Student: What chemical problem does this site pose? The target is a bacterial phage tail assembly chaperone, and the binder is a helical minibinder of 71 residues.

Target sequence: MAVIVSKLKPTFTAPAALFLPGDGGEHEVVNFEVEFKRQPAKERDALNDRYIKGEITISQLLDEIVVGWAGFADESGQPVPYSHAERQETDAEYSGVEQAMAVSWFDHAFINQRAAAVKNSKAPSLTTSAPTKQTATS

Starting binder: SVEEVDQFAAAAAEKLRQFLGDPTEENAEDFEYWIELFEAELKASDISPEDRRKYERKIEGFKQLFERARQ

Co-folded model of the target and the binder:
């Protein structure tokens, strides 16, 4: 007996961005990618509830959900493989790395039409993809 | 539509990233403005209950990241 089961990959990759202070009061945007576990909705939602209630930290949340990353390199330009220890070291050097990873998870793990739309769409260039900020009198 | 809601979700996410990287009062106010627009668009939408719940959980996560960063 043959059973055809359509299964998603056990992980997915999502973009992340870190905004760092730059020269002259500008900031630099560091783009990287995070590989997250594709969790069942029940487990994903329970983890979110624990985070919202303050029962776990951002670091503890990331321990549960992150399995990899891409876009970080060492001093000699070689890719840095993901590990918990390397994440901690990188966050200590570039404050906000863990926050950037968490935003990526919330943005992409709960529902995200951009990934489906981008597959065959013209290149969207909106930094804000909503309508422009409007006053009530517009 | 899900597409219209998702545009507001993307805008809120971008403002959150900007605030987390540069936590000025102006950037906090920008995030607060766009997360409220996201909530309003979601409320006005006719998307499925399942999709609505998923966006609601995203809003909860965004707000928690914002609130922890302000503390």
């Amino acid at each position: 007996m043959a059973v055809i089961v359509s299964k998603l990959k056990p992980t997915f990759t999502a973009p992340a961005a870190l905004f760092l202070p730059g020269d002259g009061g500008e900031h630099e945007v560091v783009n990287f990618e995070v590989e997250f576990k594709r969790q069942p909705a029940k487990e994903r939602d329970a983890l979110n509830d624990r985070y919202i209630k303050g029962e776990i930290t951002i670091s503890q949340l990331l321990d549960e959900i992150v399995v990899g990353w891409a876009g970080f390199a060492d001093e000699s330009g070689q890719p840095v493989p993901y590990s918990h220890a390397e994440r901690q070291e990188t966050d200590a050097e570039y404050s906000g790395v863990e926050q950037a990873m968490a935003v990526s998870w919330f943005d992409h793990a709960f529902i995200n039409q951009r990934a489906a739309a981008v597959k065959n769409s013209k290149a969207p260039s909106l930094t804000t993809s909503a309508p422009t900020k409007q006053t009530a009198t517009s | 539509s899900v597409e219209e809601v998702d545009q507001f979700a993307a805008a809120a996410a971008e403002k959150l990233r900007q605030f987390l990287g540069d936590p000025t009062e102006e950037n906090a106010e920008d995030f607060e403005y766009w997360i409220e627009l996201f909530e309003a668009e979601l409320k006005a939408s006719d998307i499925s209950p399942e999709d609505r719940r998923k966006y609601e959980r995203k809003i909860e996560g965004f707000k928690q990241l914002f609130e922890r960063a302000r503390q």

Tutor: The target mixes greasy side chains, such as Ile52, Val103, Phe106 and Phe110, with charged ones, such as Arg44, Asp45 and Asp107. A binder has to cover the former without leaving the latter buried and unpaired. All structures and outcomes here are computed by a model, not measured.

Student: With the starting binder as the parent, what does R57N do? Binder Arg57, in helix 3, forms a salt bridge with target Asp45 and rests against Phe110.

Tutor: It is expected to reduce affinity. Asn57 hydrogen bonds to target Asp45, adds a backbone hydrogen bond with Asn48 and still touches Phe110, but the binder shifts. A neutral amide is probably a poor replacement for the ion pair.

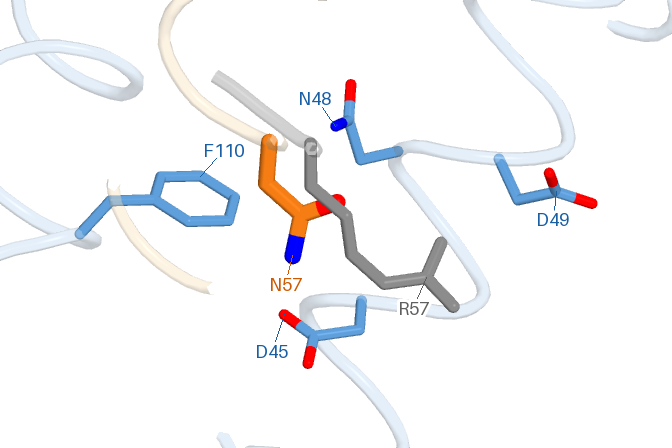
R57N is shown with target Asp45, Asn48, Asp49 and Phe110, with the old side chain gray, the new one orange and target residues blue. Only one of the repeated predictions is pictured each time, with dashes for its possible hydrogen bonds; the text counts only contacts that most of the models share.

Student: And K58Y? Binder Lys58 touches target Phe106, Asp107 and Ile111, hydrogen bonds to the backbone of the last two, and pairs with Asp107's charge, though positive Arg114 is close.

Tutor: Affinity is expected to fall sharply. The model cannot place this mutant reliably, so there are no new contacts to interpret. Tyrosine lacks the charge and may be too bulky.

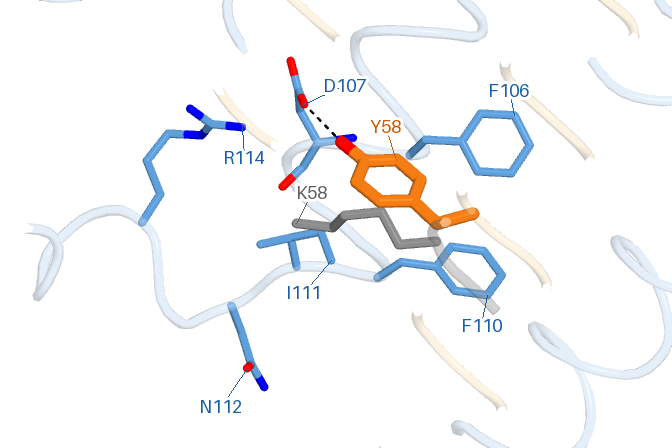
K58Y is shown with target Phe106, Asp107, Ile111 and Arg114.

Student: What about K58R, replacing that same lysine beside target Asp107 and Ile111?

Tutor: This too is expected to reduce affinity greatly. Arg58 keeps the salt bridge and hydrogen bonds to the backbone of target Phe106, Asp107 and Phe110, but loses Ile111. Charge alone is evidently not enough, and lysine's slim shape may fit better than either larger side chain.

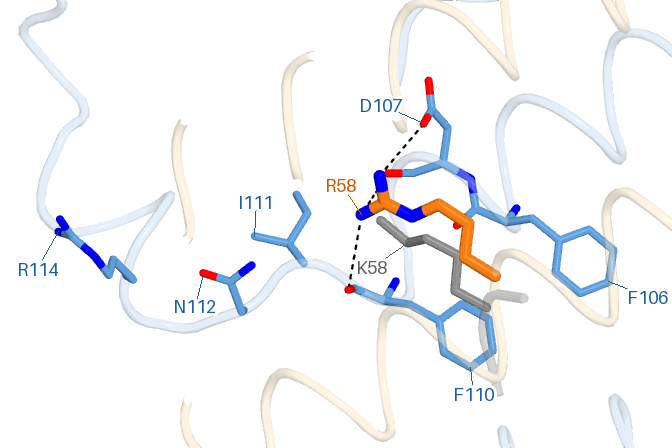
R replaces K at binder position 58 (K58R), near target Phe106, Asp107, Phe110 and Ile111.

Student: Further along helix 3, binder Arg68 lies against target Tyr51 and hydrogen bonds to the backbone of Tyr51 and Ile56. How does R68Y fare?

Tutor: It is expected to reduce affinity severely, and no trustworthy binding arrangement emerges. Arginine can donate hydrogen bonds to several backbone carbonyls at once, which tyrosine probably cannot imitate.

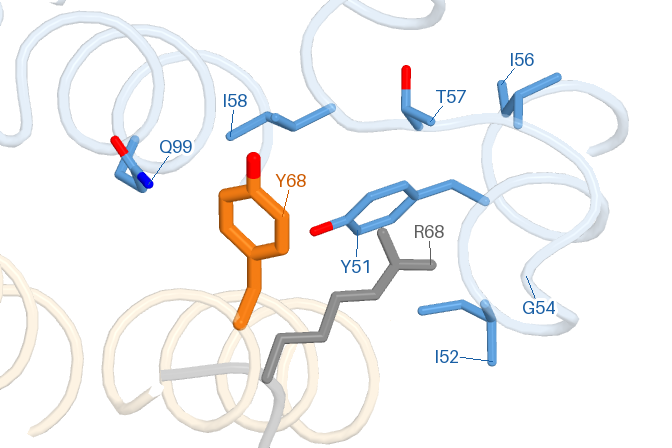
R68Y is shown with target Tyr51, Ile56 and Ile58.

Student: In helix 1, binder Leu16 touches target Val103. What happens with L16F?

Tutor: A large drop in affinity is expected. Phe16 still meets Val103, but the binder moves, and its Asp6 loses a salt bridge with target Arg114. The ring gains no new partner and may simply crowd the space.

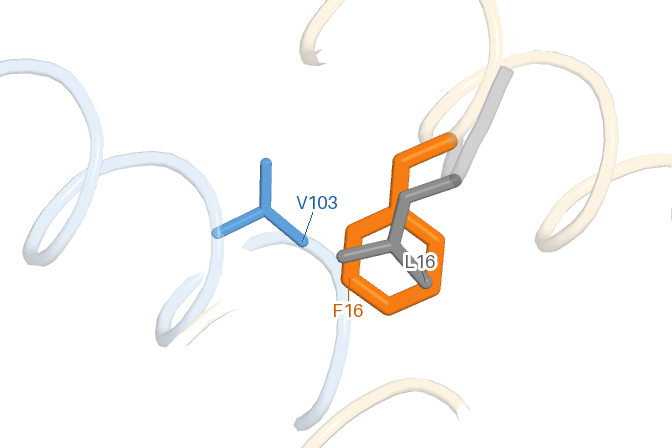
L16F is shown with target Val103.

Student: Binder Lys54, in helix 3, leans on target Ile111. What about K54F?

Tutor: The mutation is expected to reduce affinity. Phe54 touches target Phe110, Ile111 and Asn112, but the binder repositions, and its Val2 and Asp6 lose contact with target Gln113. Accommodating the ring may cost more than the added contact returns.

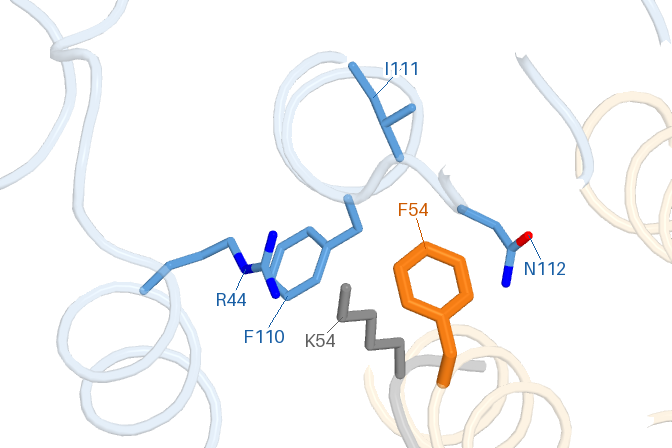
K54F is shown with target Arg44, Phe110, Ile111 and Asn112.

Student: And L20A, where the binder's helix 1 leucine meets target Gln99?

Tutor: Lower affinity is expected. Ala20 still reaches Gln99, but the binder settles differently, and its Asp6 loses polar bonds to target Gln113 and Arg114. Leucine's bulk probably helps seat this helix.

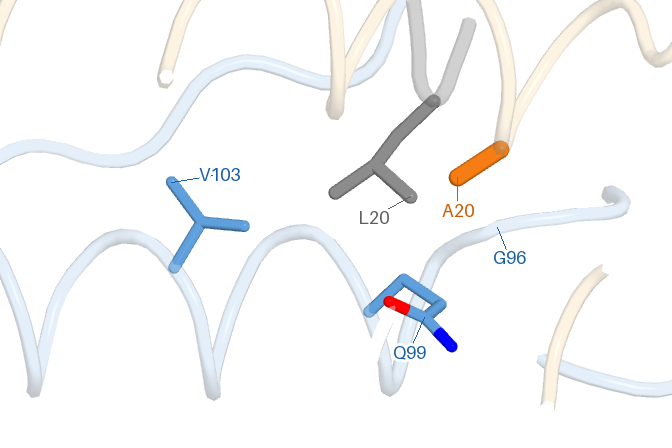
L20A is shown with target Gly96, Gln99 and Val103.

Student: Binder Gln64, in helix 3, sits against target Tyr51 and Ile52. What does Q64E do?

Tutor: It is expected to enhance affinity, so this mutant becomes the parent. Glu64 touches the same residues. Elsewhere, binder Lys58 gains a hydrogen bond to the backbone of target Phe110, while binder Asp6 loses its salt bridge with Arg114. These contacts do not clearly explain the gain. Glutamate might steady the binder's own Arg68, one helical turn away, but that is conjecture.

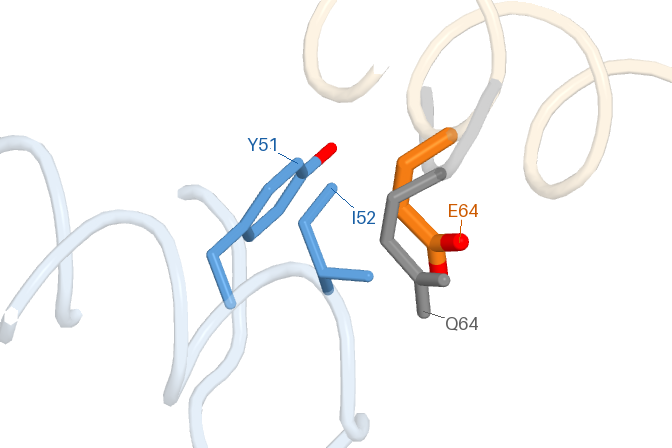
Q64E is shown with target Tyr51 and Ile52.

Student: On that parent, what about R17E? Binder Arg17, in helix 1, touches target Phe19 and Val103 and forms a salt bridge with Asp107.

Tutor: This is expected to reduce affinity substantially. Glu17 retains both nonpolar contacts but loses the salt bridge, and binder Lys58 loses its bond to target Phe110. Putting a negative charge near Asp107 likely turns attraction into repulsion.

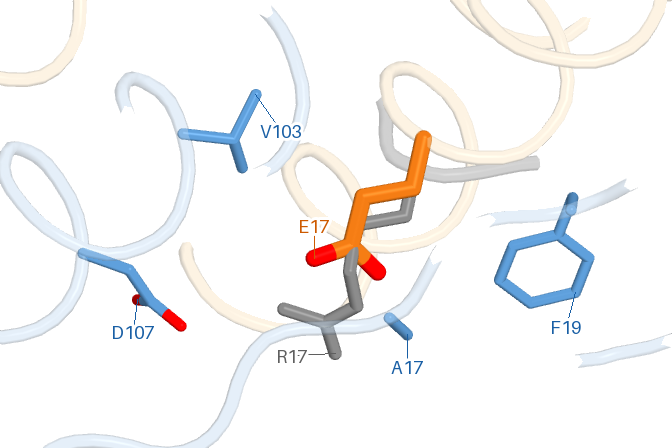
R17E is shown with target Ala17, Phe19, Val103 and Asp107.

Student: Binder Gly21, at the end of helix 1, only grazes target Phe19, Pro21 and His27. How does G21M do?

Tutor: Affinity is expected to drop steeply. Met21 lies against Phe19, and the binder shifts. There may be little room here, or the helix end may need a backbone shape that glycine adopts most easily.

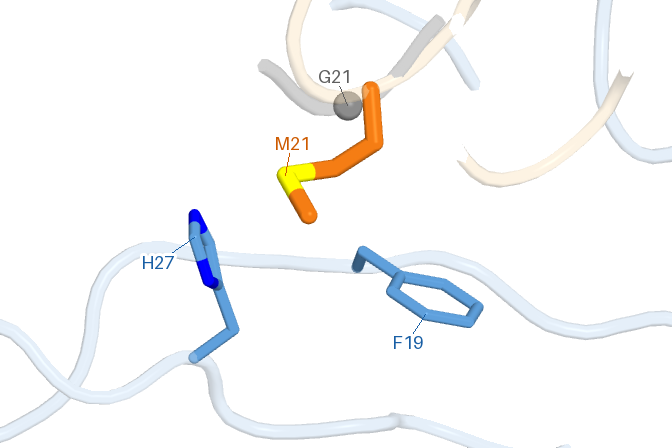
G21M is shown with target Phe19 and His27.

Student: And G21L, at the same glycine near target Phe19?

Tutor: Again, it is expected to reduce affinity greatly. Leu21 meets Phe19, the binder is displaced, and its Lys58 loses the bond to target Phe110. Flexible and branched side chains fare alike, suggesting that this apparent gap is not a pocket to fill.

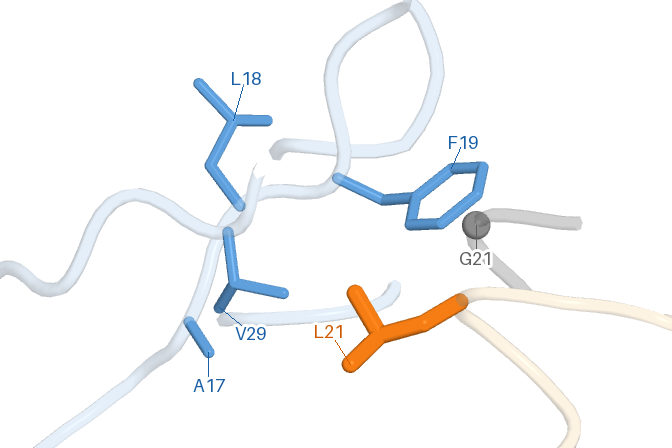
G21L is shown with target Ala17, Leu18, Phe19 and Val29.

Student: Binder Tyr55, in helix 3, rests on target Ile111. What does Y55F change?

Tutor: Affinity is expected to stay about the same, and the parent is kept. Phe55 preserves the Ile111 contact, so the hydroxyl seems dispensable. Elsewhere, binder Asp6 regains its salt bridge with target Arg114, while binder Lys58 loses its bond to Phe110.

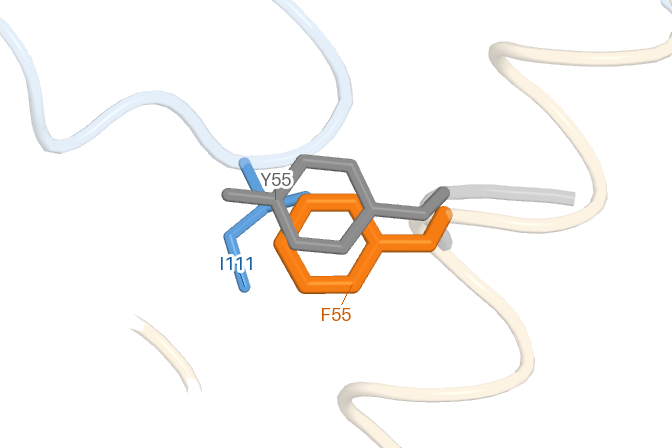
Y55F is shown with target Ile111.

Student: Returning to binder Lys54, which touches target Ile111, what about K54N?

Tutor: It is expected to enhance affinity, and the parent now carries K54N/Q64E. Asn54 hydrogen bonds to target Arg44 and touches Phe110. The binder shifts, and its Lys58 gives up the bond to Phe110's backbone. A compact, neutral acceptor plausibly suits Arg44 better than a positive lysine or a bulky ring does.

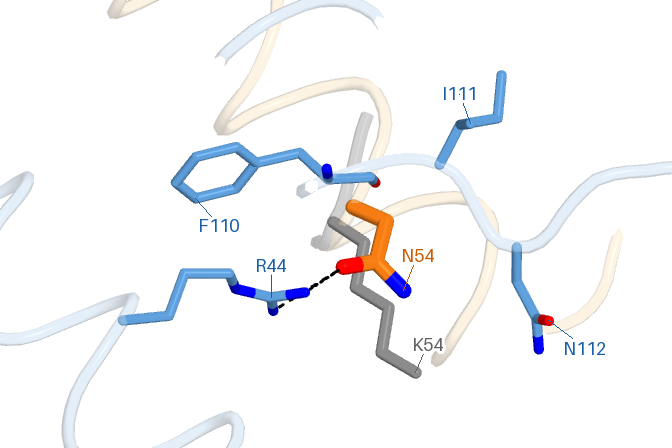
K54N is shown with target Arg44, Phe110, Ile111 and Asn112.

Student: How does R68I fare? It replaces the binder arginine that bonds to the backbone of target Tyr51 and Ile56.

Tutor: A major loss of affinity is expected. Ile68 touches Tyr51 but makes neither hydrogen bond, and binder Leu65 loses its own contact with Tyr51. Nonpolar contact apparently cannot replace those bonds.

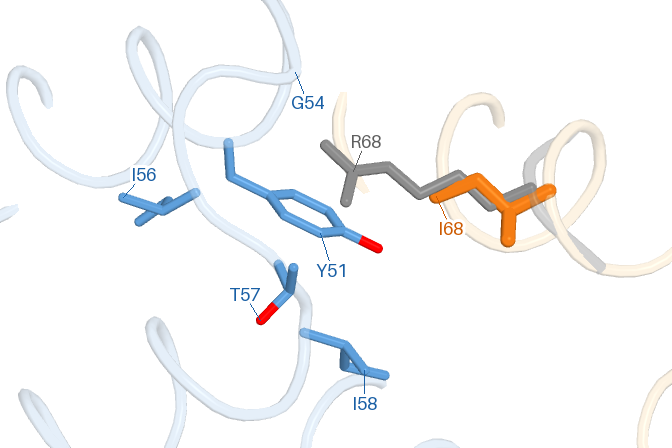
R68I is shown with target Tyr51, Ile56 and Ile58.

Student: And N54H, where the binder's asparagine bonds to target Arg44 and touches Phe110?

Tutor: It is expected to reduce affinity considerably. His54 touches target Phe110 and Ile111 and hydrogen bonds to Ile111's backbone, but the Arg44 bond disappears and the binder moves. As with phenylalanine, a ring here seems to disturb the fit without engaging Arg44.

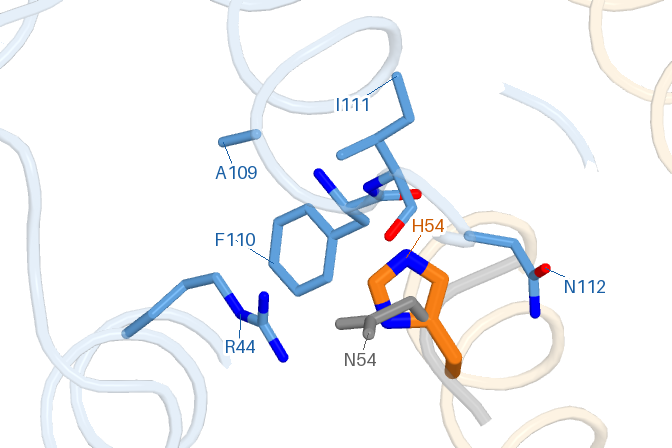
N54H is shown with target Arg44, Phe110 and Ile111.

Student: What about R68M, at the binder arginine that contacts target Tyr51 and Ile56?

Tutor: Affinity is expected to decline, though less severely than with isoleucine. Met68 only brushes Tyr51, and binder Leu65 loses contact with target Ile58. Methionine's flexibility may soften the loss, but like the other replacements, it probably suffers for lacking arginine's hydrogen bond donors.

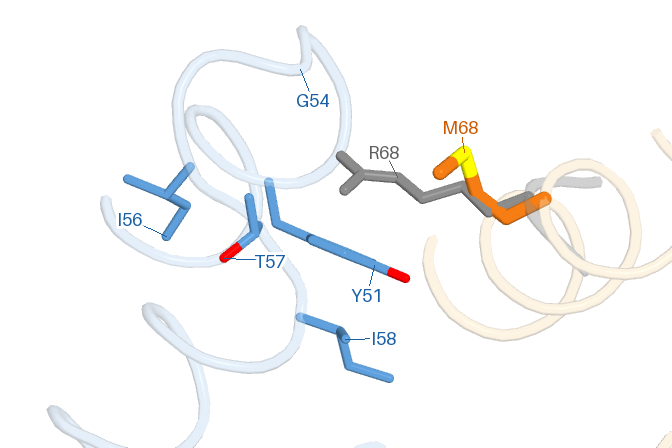
R68M is shown with target Tyr51, Ile56 and Ile58.

Student: Which design comes out best overall?

Tutor: The K54N/Q64E mutant. Together, these mutations are expected to enhance affinity greatly over the starting binder, and the model is confident about the interface.

Final binder: SVEEVDQFAAAAAEKLRQFLGDPTEENAEDFEYWIELFEAELKASDISPEDRRNYERKIEGFKELFERARQ

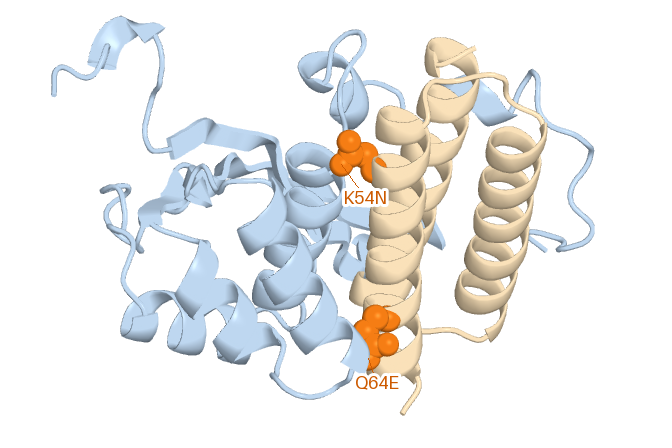
The whole final complex is shown with the target pale blue, the binder pale orange and the side chains that differ from the start as orange spheres.

Student: So what does this target want from a binder?

Tutor: The predictions favor helix 3 as the main contact surface. Binder Phe62 and Leu65 cover the nonpolar patch around target Phe106, although no mutant tests them. Around them, positive side chains find specific partners: binder Arg17 and Lys58 pair with target Asp107, Arg57 pairs with Asp45, and Arg68 bonds to the backbone of Tyr51 and Ile56.

They also favor a small polar asparagine at binder position 54, facing target Arg44, and glutamate at 64, for less clear reasons. Either tyrosine or phenylalanine serves at 55. In helix 1, they favor leucine at 16 and 20 and glycine at 21.

They disfavor reversing the charge at 17, giving up arginine at 57 or 68, and swapping lysine at 58 even for arginine. Added bulk at 16 or 21 and rings at 54 are also best avoided, because touching more of this target does not by itself raise predicted affinity.